Mutating a nanobody against a Pseudoalteromonas ABM domain protein

The binder, a 116-residue nanobody, covers a surface of the target where helices lie beside beta strands. The target is an ABM domain-containing protein from Pseudoalteromonas, possibly represented here by just one domain. Nothing was assayed: every structure and every effect on binding is a model's prediction.

Target sequence: MSTNYVEIATFKLANGVTEADFLEQNEHFMAYIKAQPGLLYRSVSKHADSGVYTDLVYWNTLDDAKRVQAAFEHEPVCQQFAALIDKDSLSLALTEVVAQTPCSE

Starting nanobody: QVQLQESGGGLVQAGGSLRLSCAASGNTFFINFTGWYRQAPGKEREFVAGIEDGRTSYADSVKGRFTISRDNAKNTVYLQMNSLKPEDTAVYYCAAKLVYDEYPYWGQGTQVTVSS

Co-folded model of the target and the binder:
Amino acid sequence: MSTNYVEIATFKLANGVTEADFLEQNEHFMAYIKAQPGLLYRSVSKHADSGVYTDLVYWNTLDDAKRVQAAFEHEPVCQQFAALIDKDSLSLALTEVVAQTPCSE
Amino acid sequence: QVQLQESGGGLVQAGGSLRLSCAASGNTFFINFTGWYRQAPGKEREFVAGIEDGRTSYADSVKGRFTISRDNAKNTVYLQMNSLKPEDTAVYYCAAKLVYDEYPYWGQGTQVTVSS
Repeated sequence: MSTNYVEIATFKLANGVTEADFLEQNEHFMAYIKAQPGLLYRSVSKHADSGVYTDLVYWNTLDDAKRVQAAFEHEPVCQQFAALIDKDSLSLALTEVVAQTPCSE
Repeated sequence: QVQLQESGGGLVQAGGSLRLSCAASGNTFFINFTGWYRQAPGKEREFVAGIEDGRTSYADSVKGRFTISRDNAKNTVYLQMNSLKPEDTAVYYCAAKLVYDEYPYWGQGTQVTVSS
């Protein structure tokens, strides 16, 4: 029985990066992350007034999340996605899912 | 993996200042904690200062004298040490933790010696 985890990232885009640039690169990153074992759900939302994005990623296990964390060291698609983010604005947390609506059987 | 390289240590007179640097390489995007620890001869390694998710914290013994800051463009965290005392003499270690990892990565340490 595995404990699910949610990664919560909030950030603004780096100087000079448009939302169109971000969404284009996000499509490449989405293709990568969808192929990774243990991905359950991902969404990226934006607070319109502040321009702050929230990236939520649900993982089946902690090891699944750690595998993708490690990929940021080597994988160009991960590094290209990360480069669009203003690191001074970035907040990252990983939390344990203790309750959720049933997703599937 | 993260590699940490400390620099800026040395010998300084009491009342003087030093700035330590900790340069990180490798998987720096996922670092959510970077901090400084120190170990004097015959003592346990102790926390000095840290940055976690943009928030700073300090040991009581260094508050008001030491300032931690970071430069994300250089992947570097600094420890500005002012009003140094002989009891600040120690090897200073940089530590960084990835958001999903239980244990931090450590640098090799840099010696700070404060003469009276």

Numbering runs sequentially along each chain, not by an antibody scheme. Each mutant is made from, and compared with, the best design so far, called the working design. All mutations are in the binder's loops, CDR1, CDR2 and CDR3.

1. What would you expect from Y100E in CDR3? Expect roughly unchanged binding. Tyr100 hydrogen-bonds to target Glu7 and Gln69 and lies against Ala65, Lys66 and Leu94. Glutamate gives up those bonds and contacts only target Leu62, Lys66 and Leu94. Its negative charge may suit the lysine, or the ring may contribute less than its contacts suggest.

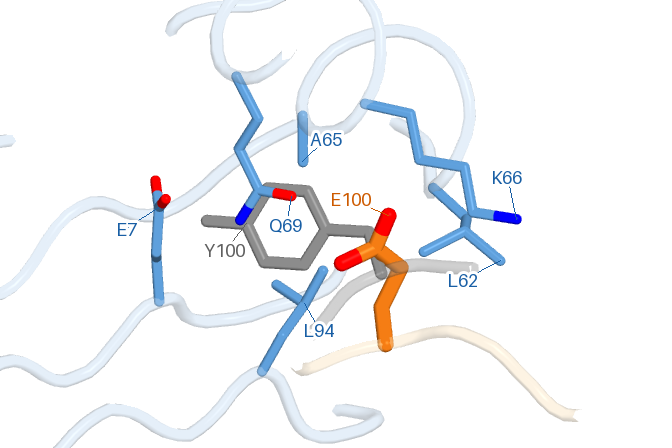
Y100E near target Glu7, Lys66, Gln69 and Leu94, with the old side chain gray, the new one orange and target residues blue. In every panel, a dashed line is a polar contact in that particular model; some don't hold up in repeat predictions, and the text doesn't count them.

2. Would skipping F29Y mean missing a better binder? No, predicted binding declines. Phe29, in CDR1, sits in a hydrophobic patch formed by target Phe72, Ala82, Ile85 and Leu90. Tyrosine keeps these neighbours and adds Leu92, but its hydroxyl finds no hydrogen bond on the target, a likely cost in such nonpolar surroundings.

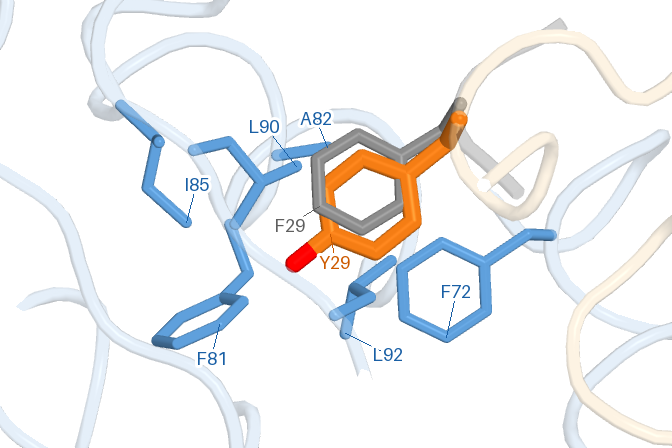
F29Y among target Phe72, Ala82, Ile85, Leu90 and Leu92.

3. Is F30S predicted to strengthen or weaken binding? To weaken it greatly. Phe30, also in CDR1, rests against target Gln69, Phe72 and Leu92, bridging helix and strand. With serine, no reliable bound arrangement emerges, probably because a small polar side chain cannot fill that space.

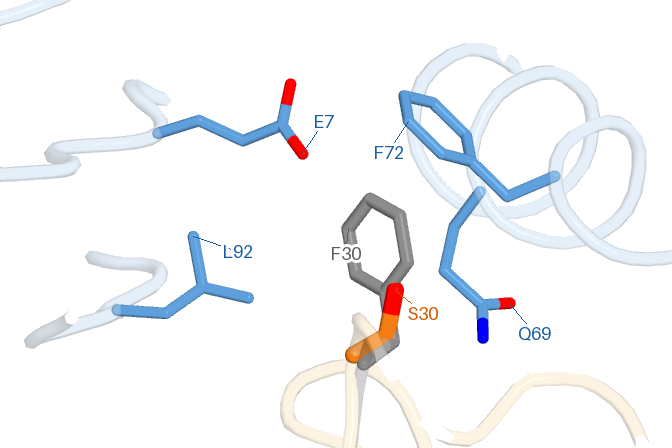
F30S beside target Gln69, Phe72 and Leu92.

4. Does F30Q improve on the working design? No, predicted binding falls sharply, and again the complex cannot be modelled with confidence. Glutamine is longer than serine but lacks the flat, nonpolar face that Phe30 offers target Phe72 and Leu92. Length alone seems insufficient.

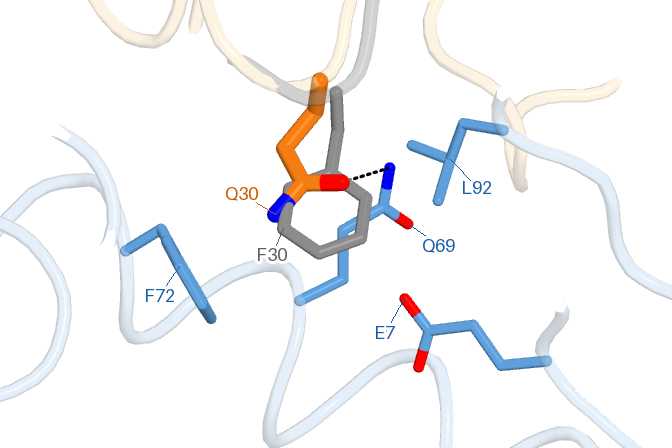
F30Q beside target Gln69, Phe72 and Leu92.

5. Would you expect F30W with D53N to help the binder engage? Yes, predicted binding improves. Trp30 keeps phenylalanine's contacts and reaches target Glu7. In CDR2, Asn53 retains aspartate's hydrogen bond to target Ser91 and adds one to the Leu92 backbone, as does binder Asn32. A larger ring and an amide that can donate hydrogen bonds are both plausible gains, but their shares cannot be separated. Both enter the working design.

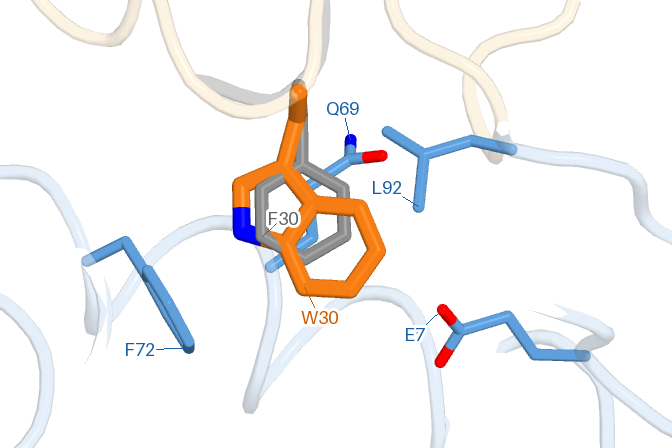
F30W beside target Glu7, Gln69, Phe72 and Leu92.

6. What should happen with N32Q in CDR1? Expect binding to stay about the same. Glutamine makes the same hydrogen bond to the target's Leu92 backbone as asparagine, so the extra length is apparently tolerated. Asn32 stays.

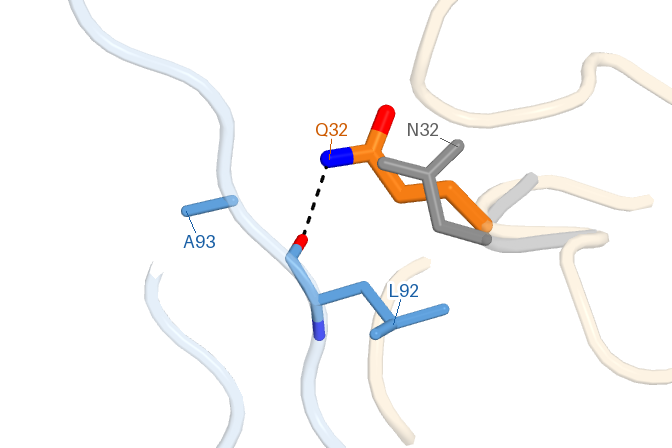
N32Q near target Leu92 and Ala93.

7. Would passing over Y100R with D101Y cost us a better binder? No, predicted binding is far weaker. Before the change, Tyr100 hydrogen-bonds to target Glu7, and both it and Asp101 bond to target Gln69. The mutant has no dependable modelled position. Adding positive charge and removing negative charge near target Lys66 may be unfavorable, but neither mutation can be blamed individually.

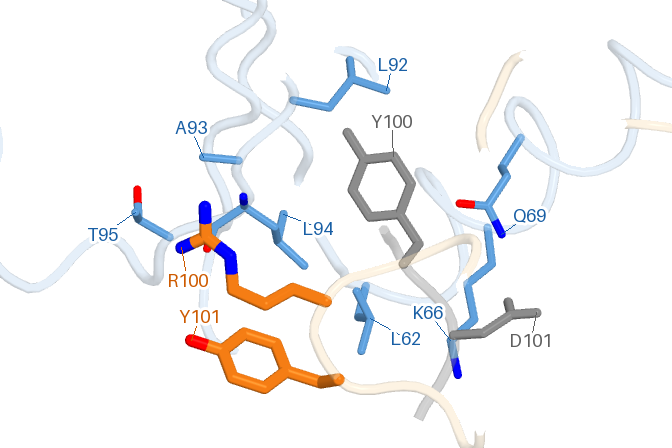
Y100R and D101Y laid onto the earlier design's pose, near target Leu62, Lys66, Gln69 and Leu94.

8. Should F29V strengthen or weaken binding? It is predicted to weaken it. Valine still touches target Phe72 and Ala82 but loses phenylalanine's contacts with Ile85 and Leu90. Though hydrophobic, it seems too short to span the patch.

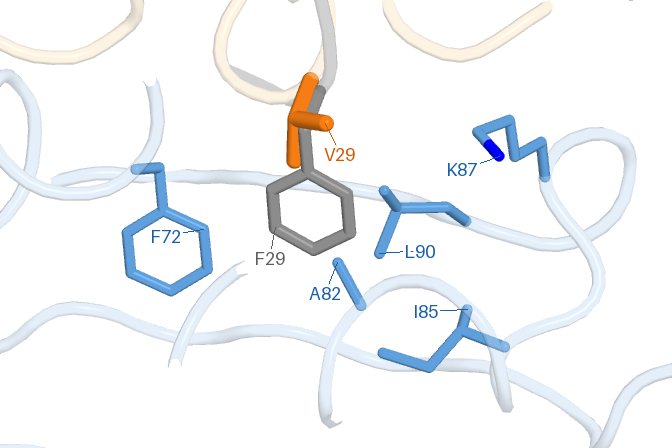
F29V near target Phe72, Ala82, Ile85 and Leu90.

9. Compared with the working design, does G54L bind better? Yes, predicted binding improves. Gly54, in CDR2, has no lasting contact with the target, while leucine just grazes target Asp88, Ser89 and Leu90. Such light contact hardly explains the gain, although replacing glycine might also stiffen the loop. Leu54 is carried forward.

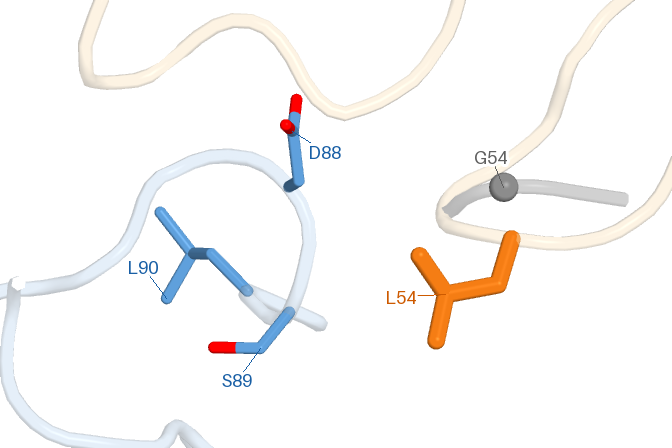
G54L near target Asp88, Ser89 and Leu90.

10. Would F29R with L54K help engagement? No, the pair is predicted to hinder it severely. Of Phe29's hydrophobic partners, arginine keeps only target Phe72. Lys54 lies against target Ser89, which leucine also brushes. Putting a charge at the nonpolar patch is the likelier problem, though this double mutant cannot establish that.

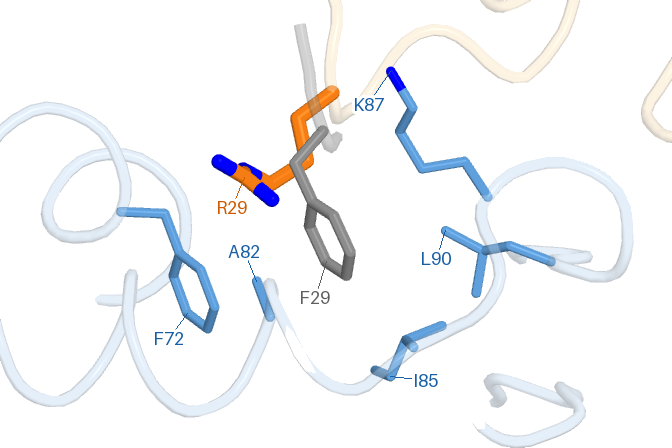
F29R near target Phe72, Ala82, Ile85 and Leu90.

11. What would you expect from Y100I with D101F? Expect little change in binding. Ile100 stays against target Lys66, Gln69 and Leu94 but loses tyrosine's hydrogen bonds, which in the working design involve target Glu7, Trp59 and Gln69. Phe101 gives up aspartate's bond to Gln69 and only skims Lys66. These polar contacts appear dispensable, unless losses and gains cancel. Neither mutation is kept.

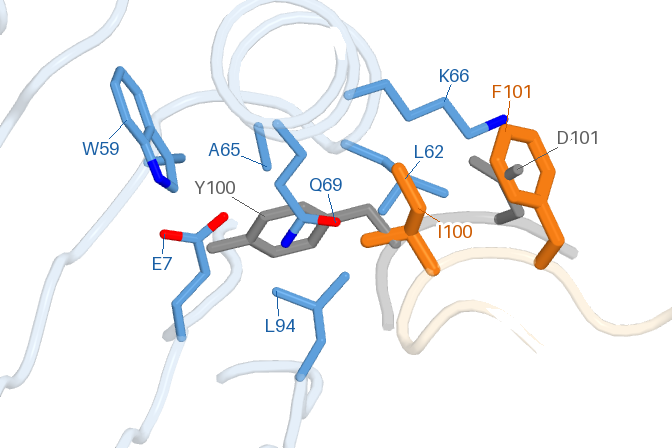
Y100I and D101F near target Glu7, Trp59, Lys66, Gln69 and Leu94.

12. Would leaving out N53S mean overlooking a better binder? No, predicted binding drops. Asn53 hydrogen-bonds to target Ser91 and the Leu92 backbone, whereas serine merely touches Ser91. It is probably too short to reach the same bonding partners along the strand.

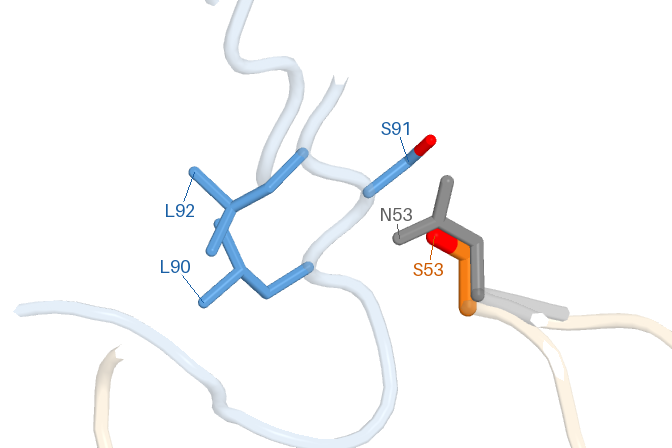
N53S beside target Leu90, Ser91 and Leu92.

13. Is Y100S predicted to strengthen or weaken binding? To strengthen it. Serine sheds most of tyrosine's contacts, including the bonds to target Glu7 and Trp59, but touches Lys66 and hydrogen-bonds to Gln69. Binder Trp30 gains a bond to the Gln69 backbone, while binder Asp101 loses its bond to that residue. The contacts alone do not explain the improvement; a small side chain may let the loops settle more comfortably. Ser100 joins the working design.

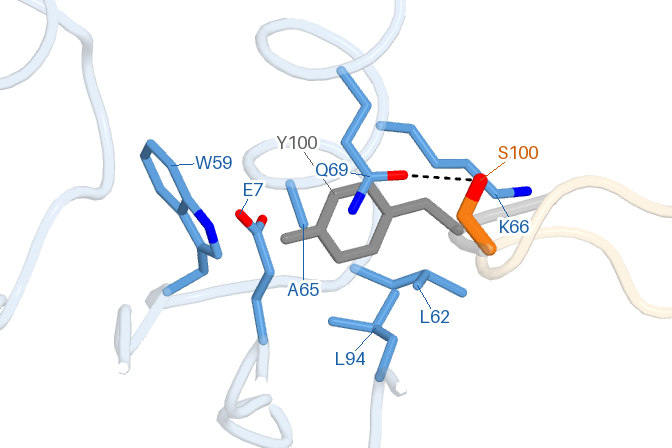
Y100S near target Glu7, Trp59, Lys66, Gln69 and Leu94.

14. Is L54Y an improvement on the working design? No, predicted binding declines. Leu54 rests against target Ser89 alone. Tyrosine spreads along Asp88 to Ser91 and hydrogen-bonds to the backbones of Asp88, Ser89 and Leu90. This richer set of contacts leaves the decline unexplained, a reminder that touching more need not mean fitting better.

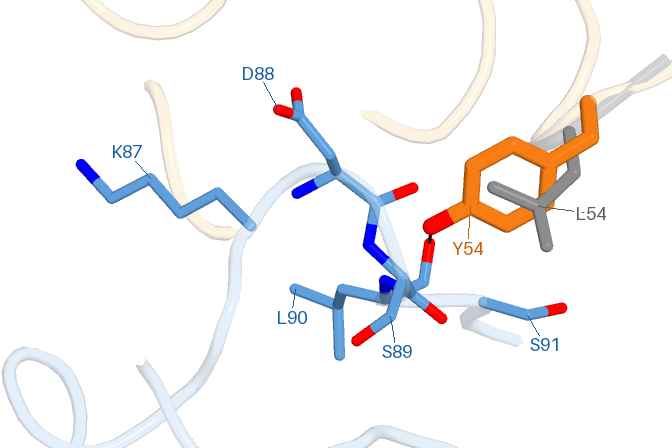
L54Y along target Asp88, Ser89, Leu90 and Ser91.

15. Would you expect N53Q to help engagement? No, predicted binding is much weaker. Glutamine preserves asparagine's hydrogen bonds to target Ser91 and the Leu92 backbone but loses its snug fit against those residues, and binder Asn32 loses its own bond to Leu92. The extra methylene may push the loop off the strand, though the drop is larger than the contacts suggest.

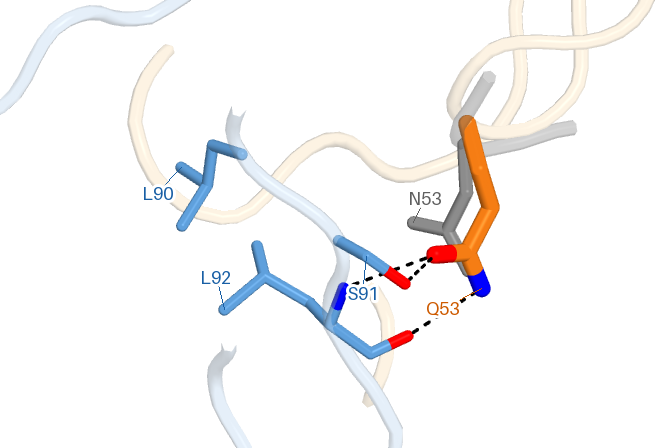
N53Q beside target Leu90, Ser91 and Leu92.

16. What should N32D do? Expect roughly unchanged binding. Aspartate loses asparagine's hydrogen bond to the target's Leu92 backbone and makes only faint contact there. That bond therefore seems to matter little, and losing it is unlikely to explain the N53Q result by itself. Asn32 stays.

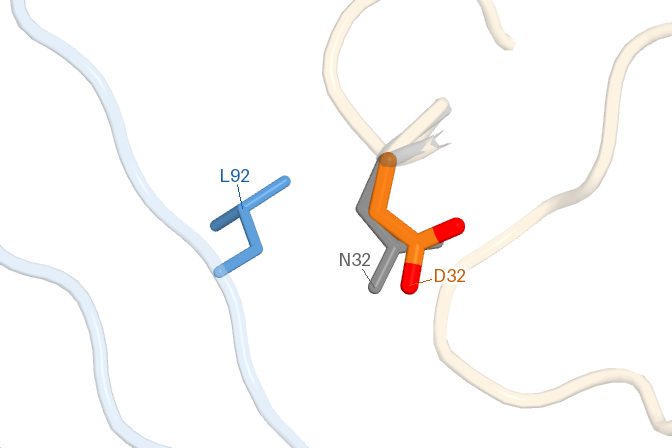
N32D near target Leu92.

17. Would dropping D101H mean missing a better binder? No, predicted binding is on a par. Asp101 now only brushes target Lys66, and histidine lies more firmly against it to no evident benefit. The position seems peripheral, and Asp101 remains.

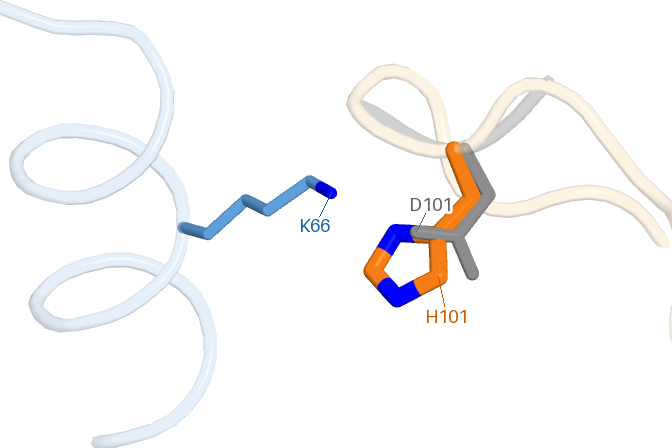
D101H near target Lys66.

The best design overall is the one from mutant 13. It carries F30W, D53N, G54L and Y100S, has a confidently modelled interface, and is predicted to bind far better than the starting nanobody.

Final nanobody: QVQLQESGGGLVQAGGSLRLSCAASGNTFWINFTGWYRQAPGKEREFVAGIENLRTSYADSVKGRFTISRDNAKNTVYLQMNSLKPEDTAVYYCAAKLVSDEYPYWGQGTQVTVSS

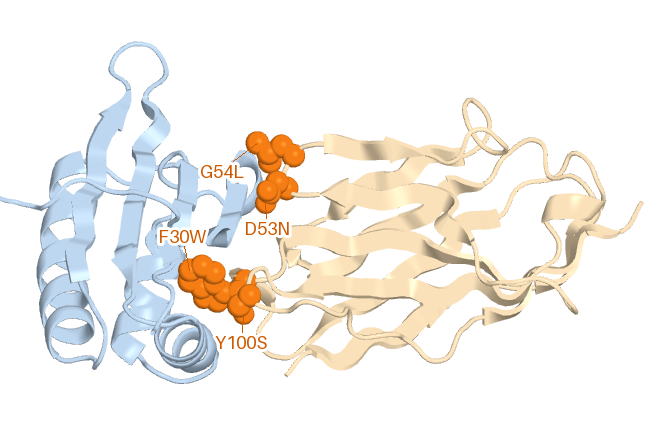
The whole final complex, with the target pale blue, the binder pale orange and side chains that differ from the start as orange spheres.

What does this target want from a binder? The predictions favor aromatic side chains at binder positions 29 and 30, and asparagine at 53. Phenylalanine at 29 spans target Phe72, Ala82, Ile85 and Leu90, while tryptophan at 30 lies between Gln69, Phe72 and Leu92. Asparagine appears to have the right reach for target Ser91 and the Leu92 backbone. Tryptophan and asparagine arrived together, so their separate gains remain unknown.

Around this core, the predictions favor leucine at binder position 54 and serine at 100, while 32 and 101 look fairly tolerant. Binder Asn27, Val99 and framework Asn72 also contact the target but were never varied. The predictions argue against a hydroxyl or a short side chain at 29, serine or glutamine at 30 or 53, and tyrosine at 54. Both double mutants that add positive charge also fare poorly, although charge is not isolated as the cause.